Substitutions in a minibinder against a DUF4279 domain-containing protein

The target is a DUF4279 domain-containing protein: MAFKYSVSLRVRHPDVDPEKMIVGIGRTARRYWTVGEERKTPKGTPLPGIYRESYCAFDLGESEDGQLADFLRQTLVELEHAADFIRDLRRTGGEVSYYVSWFPGDTGETFDVDLLADMARLGIDLGIVPVC

The starting binder is: GMSKKEEKEERQRLALIELKILFAEYAEFMAEFQEAVKNGVGSTAPIRETADLRQDLHVLEEEIAWDTRQLLG

Every structure and binding outcome here comes from computational prediction, and none from measurement.

The first round makes the substitution G40L in the starting binder, which serves as the reference until a variant outranks it. G40 lies in a loop and grazes target K4. With G40L, the binder is predicted to hold the target less firmly. The leucine rests on target F103, while binder I17 loses contact with target P48. The loop may need glycine's backbone freedom more than an added nonpolar contact.

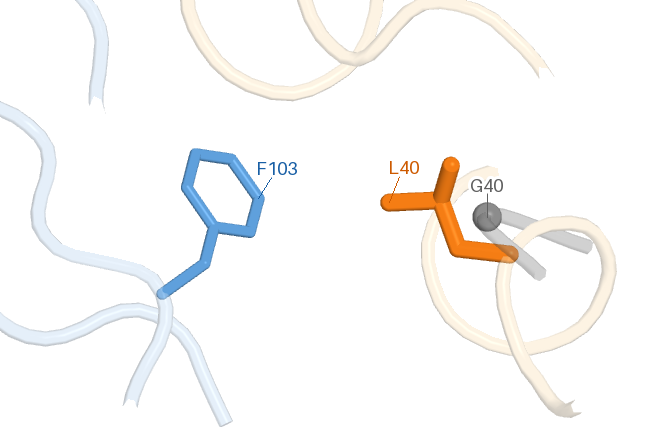
G40L beside target F103, with the old residue in gray, the new one in orange and the target's residues in blue. Throughout, dashed lines are the polar contacts of just the one model drawn; only those that persist from model to model count as bonds in the text.

Round 2 tries R48Y/R54K in helix 2. R48 lies against target E62 and forms a salt bridge with target D59, while R54 leans on target V129 and V131. If we introduce this pair, we can expect much looser binding. The complex cannot be modelled reliably, so no contacts explain the result, and neither substitution can be singled out.

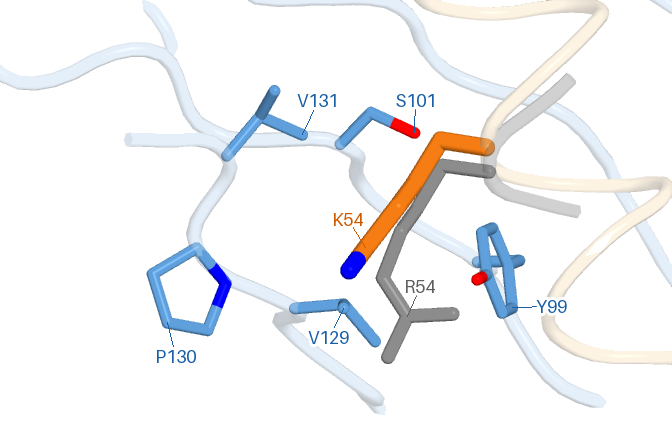
R54K with target Y99, S101, V129, P130 and V131.

Round 3 combines E18M/H58I. In helix 1, E18 pairs with target R39, touches target L47 and P48, and hydrogen-bonds to the backbone of target G49. In helix 2, H58 hydrogen-bonds to target Y99. The predicted consequence for complex formation is a loss. Both new side chains preserve the packing but cannot make the polar bonds, and either could be responsible.

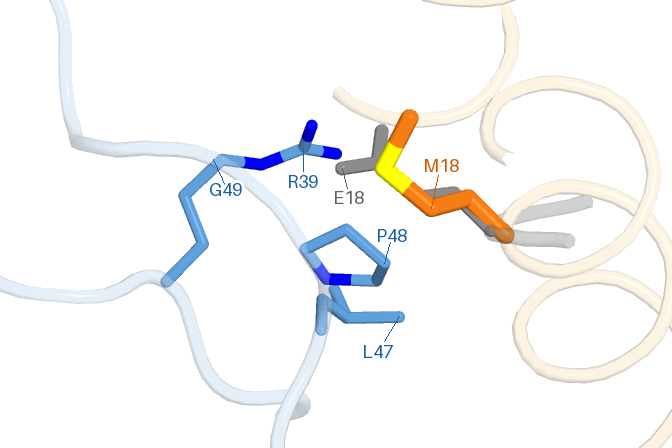
E18M with target R39, L47, P48 and G49.

Round 4 tries D52H/H58T, both in helix 2. D52 forms a salt bridge with target R30, and H58 bonds to target Y99. With D52H/H58T, the binder is predicted to hold the target more firmly, and this variant becomes the reference. H52 hydrogen-bonds to target R30 and D59. T58 keeps the bond to target Y99, which the backbone of binder R54 now reaches too. Removing a negative charge near target D59 may help, as may the smaller side chain at 58, but their effects are not separated.

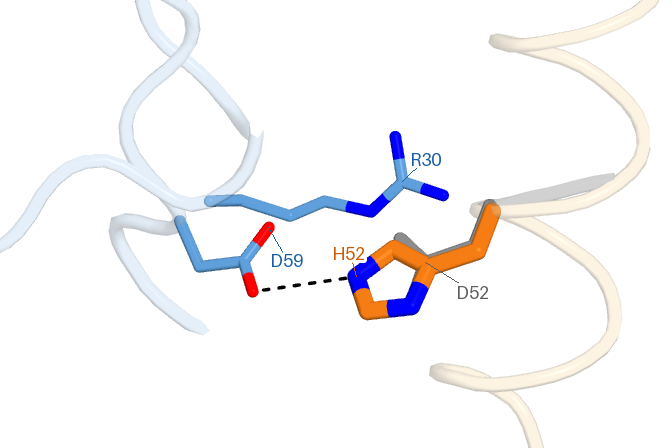
D52H with target R30 and D59.

In round 5 the substitutions are E25L/H52E. E25, in helix 1, hydrogen-bonds to target T41 and the backbone of target K43, while H52 spans target R30 and D59. If we introduce both, the prediction is looser binding. L25 touches target T41 without bonding to it, and E52 puts a negative charge close to target D59. Lost hydrogen bonds and repulsion are both plausible causes.

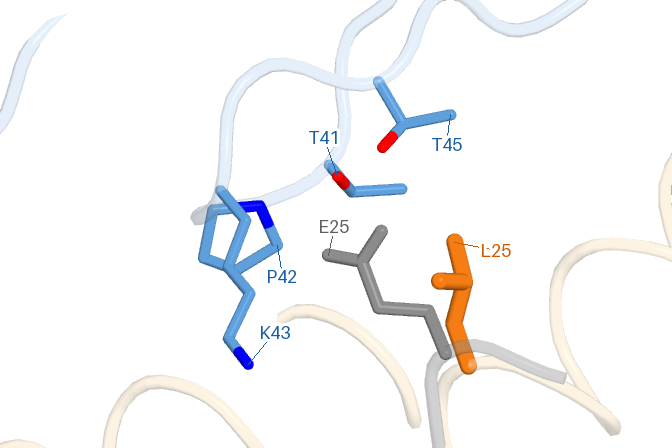
E25L with target T41, P42, K43 and T45.

Round 6 makes T44K early in helix 2, where the threonine only brushes target E64. The computed effect on complex formation is negligible, and the reference stands. The lysine finds no lasting partner, which suggests that an acidic residue nearby is not enough to make a positive charge useful.

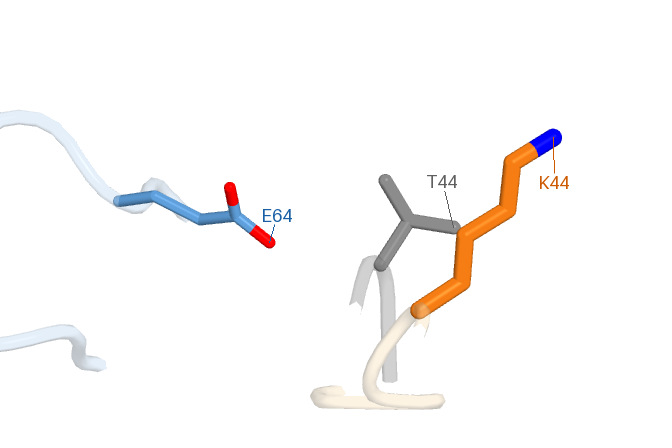
T44K near target E64.

Round 7 turns to L14P in helix 1, where the leucine rests on target P48. With L14P, the modelled binder holds the target less firmly. P14 makes no persistent contact, and binder E18 loses its bond to target G49. Proline cannot donate a backbone hydrogen bond, so it probably disturbs the helix as well as removing a nonpolar contact.

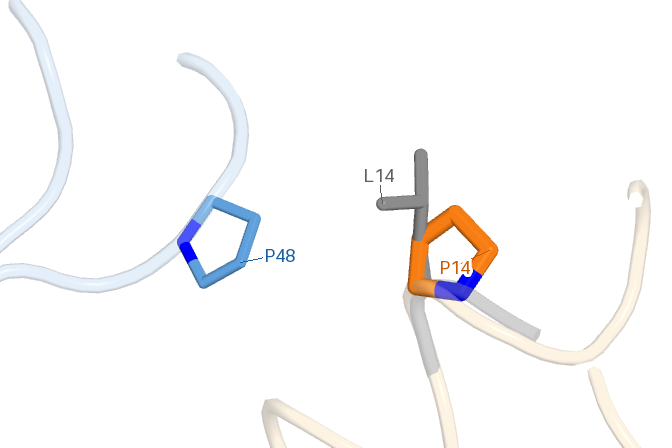
L14P beside target P48.

Round 8 pairs R11Y/F29Y in helix 1. R11 has no regular partner on the target, whereas F29 lies against target P42 and K43. If we introduce the two tyrosines, we can expect steady binding, and they are not carried forward. Y11 merely skims target R52, and Y29 keeps the packing of the phenylalanine. The ring at 29 seems to serve equally well with or without a hydroxyl.

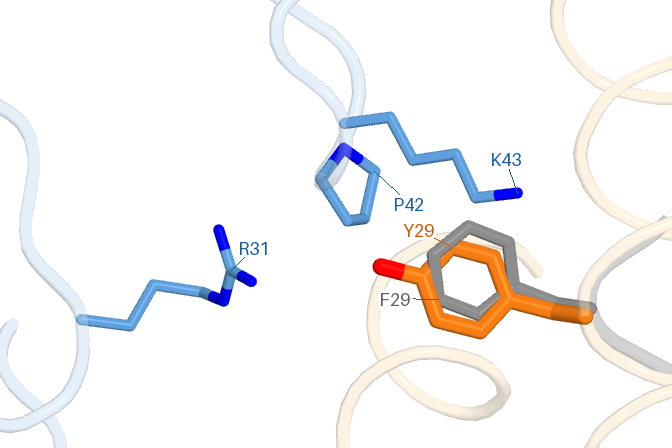
F29Y with target R31, P42 and K43.

Round 9 tries T58I/E63D in helix 2. T58 hydrogen-bonds to target Y99, and E63 forms a salt bridge with target R39. For complex formation, the predicted result is a loss. D63 retains the salt bridge, but target Y99 loses its hydrogen bonds to both binder position 58 and the backbone of binder R54. Isoleucine at 58 has now appeared in two poorer variants, suggesting a preference for a polar residue, although neither tests it alone.

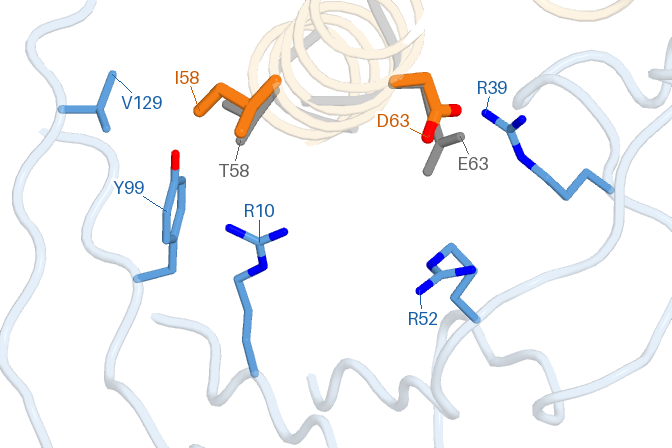
T58I/E63D with target R10, R39, R52, Y99 and V129.

Round 10 makes I17M/E28D in helix 1. I17 is at the edge of contact with target P48, and E28 pairs with target K43. With I17M/E28D, the binder is predicted to hold the target about as firmly, so the reference stays. M17 remains peripheral and D28 keeps the salt bridge, presumably because the flexible lysine can follow a shorter acid.

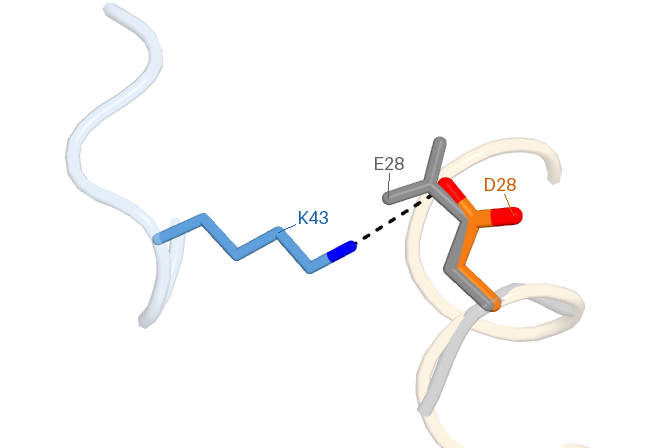
E28D beside target K43.

Round 11 replaces the same isoleucine, lightly touching target P48, through I17V. If we introduce it, the prediction is steady binding, and the reference is kept. Valine makes the same glancing contact, so the size of the nonpolar side chain appears to matter little here.

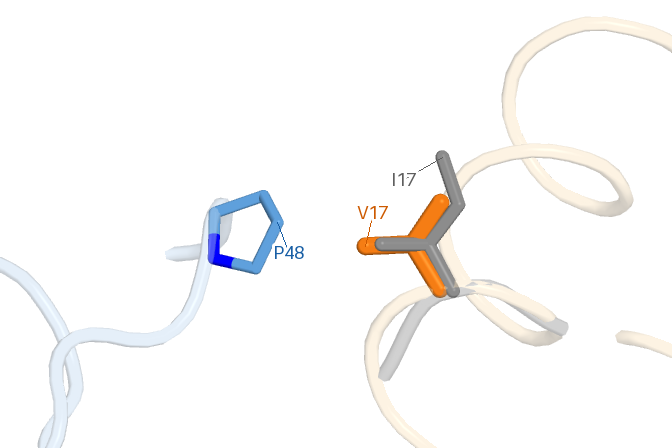
I17V beside target P48.

Round 12 combines E18W/W66E. E18 contacts target R39, L47, P48 and G49, while W66, in helix 2, lies against target R52. The modelled consequence for complex formation is a loss. W18 packs only against target P48, E66 hardly reaches target R52, and binder L14 and I21 lose their packing against the target. A bulky ring at 18 may push helix 1 away from the target's loop, though removing the ring at 66 could also contribute.

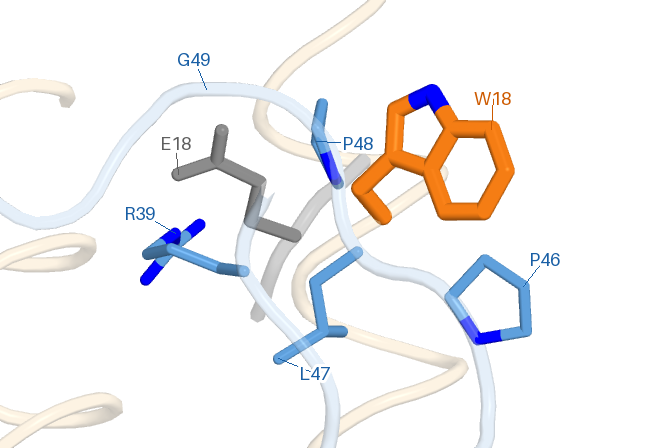
E18W with target R39, P46, L47, P48 and G49.

In round 13 the pair is I21N/H52W. I21, in helix 1, sits against target T45 and L47, and H52 bonds to target R30 and D59. With I21N/H52W, the binder is expected to hold the target less firmly. N21 only grazes target L47. W52 spreads over target S8, R30, A57 and D59 without the histidine's hydrogen bonds. Lost nonpolar packing at 21 is a likely cost, but crowding at 52 cannot be excluded.

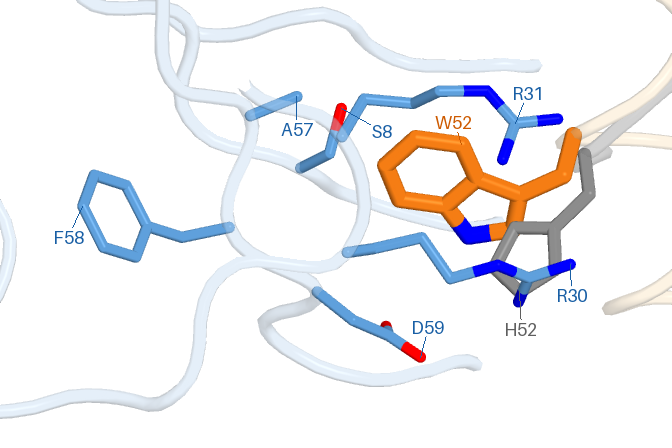
H52W with target S8, R30, R31, A57, F58 and D59.

Round 14 makes A45G in helix 2, at a position with no sustained target contact. If we introduce it, we can expect essentially unchanged binding, and the reference remains. Glycine makes no lasting contact either, and any added flexibility seems tolerable this near the start of the helix.

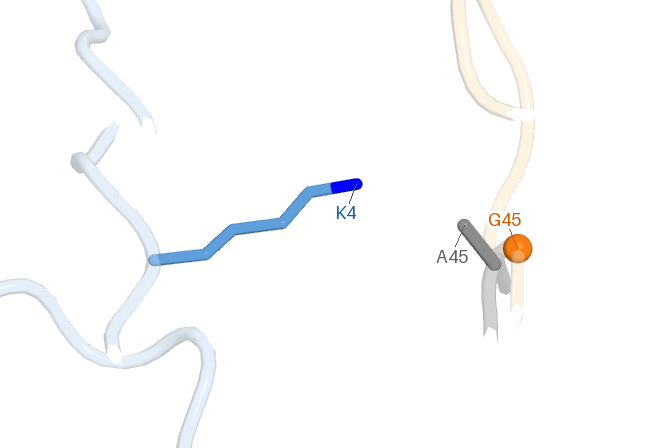
A45G with target K4.

Round 15 tries H52G, removing the side chain that bonds to target R30 and D59. This makes no appreciable difference to predicted complex formation, and the reference keeps H52. The glycine backbone hydrogen-bonds to target R30, while binder Q55 takes up a bond to target D59. Histidine therefore looks dispensable, and any contribution of position 52 in round 4 may have come from losing the acid.

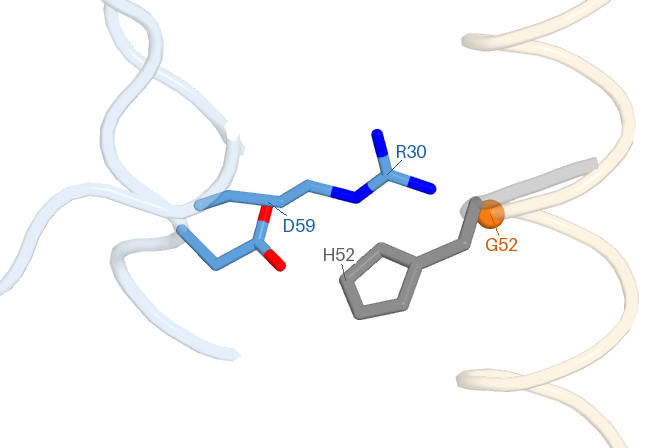
H52G with target R30 and D59.

Round 16 makes E18A. The glutamate forms a salt bridge with target R39, bonds to the backbone of target G49, and touches target L47 and P48. With E18A, the binder is predicted to hold the target far more firmly, and this variant becomes the reference. A18 contacts only target P48, and binder I17 settles back against that proline. The contacts alone do not explain so large a gain. A small, helix-favoring residue may fit the target's loop better and avoid the cost of stripping water from a charge, which would also agree with the poorer variants carrying methionine or tryptophan here.

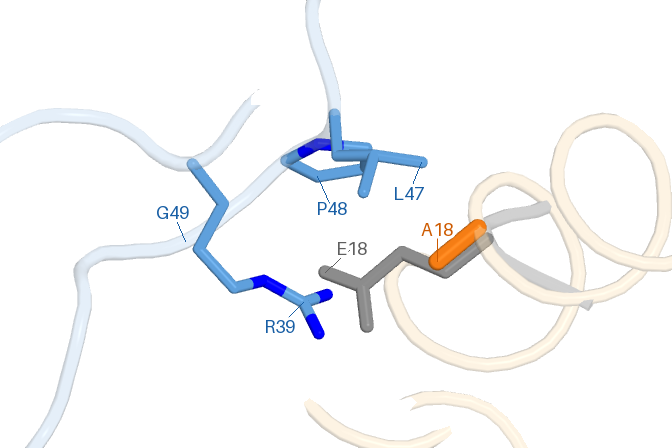
E18A with target R39, L47, P48 and G49.

Round 17 pairs E25D/L60F. E25 hydrogen-bonds to target T41 and the backbone of target K43, and L60, in helix 2, rests on target P42. If we introduce the pair, the prediction is steady binding, so neither is retained. D25 bonds to target T41 and T45, while F60 covers target T41 and P42. Each substitution preserves the chemistry of its position, which probably explains the tolerance.

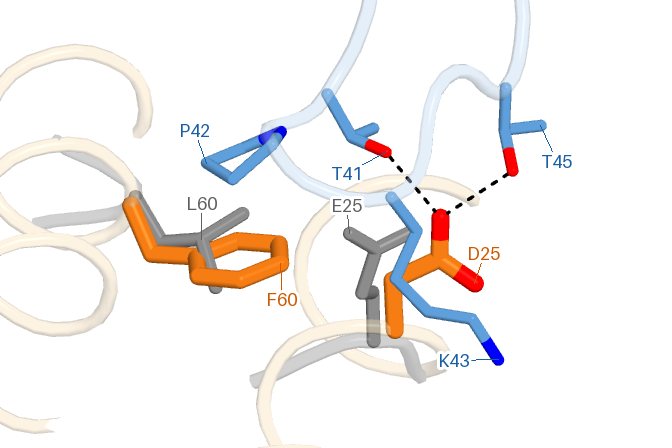
E25D/L60F with target T41, P42, K43 and T45.

Round 18 tries I47Y/A51Q in helix 2. I47 nestles among target K4, E62, E64 and F103, while A51 lightly meets target S6, S101 and F103. The computed consequence for complex formation is a large loss. Y47 retains only target F103, and Q51 presses against target S101 and F103. On the other helix, binder E28 and F29 lose their contacts with the loop around target K43. The larger side chains may shift the whole binder, although their separate roles are unknown.

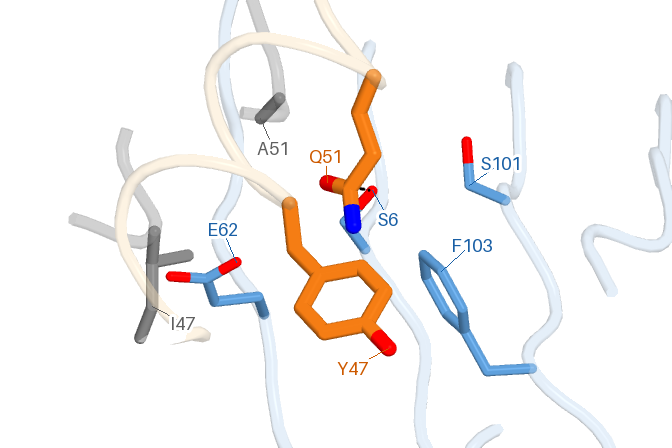
I47Y/A51Q with target S6, E62, S101 and F103, the old binder superimposed on the new pose.

Round 19 combines T44K/P46S near the start of helix 2, where neither original residue stays in contact with the target. With T44K/P46S, the binder is predicted to hold the target more firmly, and this variant becomes the reference. K44 lies against target E62, while S46 has no lasting partner. In the binder's loop, V41 gains a backbone hydrogen bond to target K4 and packs against target F103. Replacing proline may let this region settle closer. T44K alone was neutral, but in an earlier reference, so the gain cannot be assigned to P46S alone.

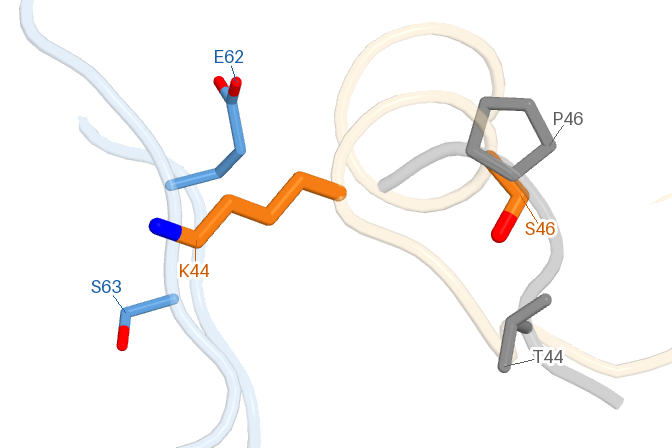
T44K/P46S with target E62 and S63, the old binder superimposed on the new pose.

The best design in the series carries E18A/T44K/P46S/D52H/H58T. It ranks far above the start in predicted binding, and its interface is modelled with confidence.

Its sequence is: GMSKKEEKEERQRLALIALKILFAEYAEFMAEFQEAVKNGVGSKASIRETAHLRQDLTVLEEEIAWDTRQLLG

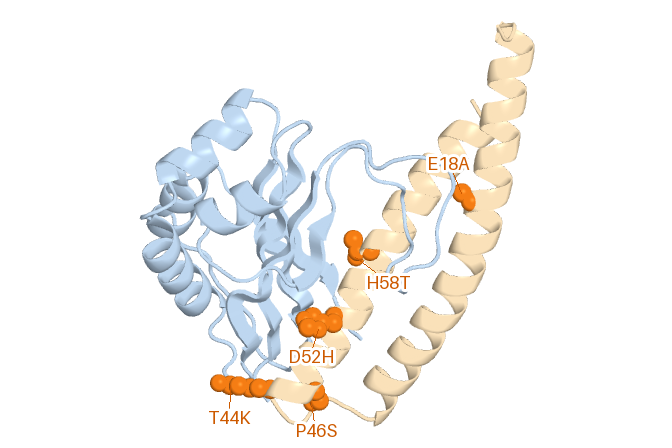
The whole final complex, with the target in pale blue, the binder in pale orange and side chains that differ from the start as orange spheres.

Along helix 1, the predictions favor a nonpolar face against the target's loop from T45 to P48, built from binder L14, I17, I21 and L22, with a small alanine at 18. Farther along, they favor a hydrogen-bonding acid at 25 for target T41. An aromatic ring at 29 and acids at 28 and 32 gather around target K43. Conservative substitutions appear tolerated at binder positions 17, 25, 28 and 29.

Around the binder's loop and helix 2, the favored designs keep G40, I47 and a small A51 by the target's K4 and F103, with K44 and S46 together. Binder R48 pairs with target E62, and binder R54 lies against target V129 and V131. Histidine or glycine suits position 52 near target R30 and D59, a hydrogen-bonding threonine suits 58 beside target Y99, and a nonpolar residue suits 60 over target P42. The binder's acids D56, E62, E63 and D67 meet the target's arginines, with binder W66 packed alongside, though their individual contributions are untested.

The predictions argue against proline at binder position 14 and leucine at 40. Less directly, because the evidence comes from paired substitutions, they discourage added bulk at 18, 47 and 51, a polar residue at 21, an acid at 52, purely nonpolar residues at 25 and 58, and replacing R48 and R54 together.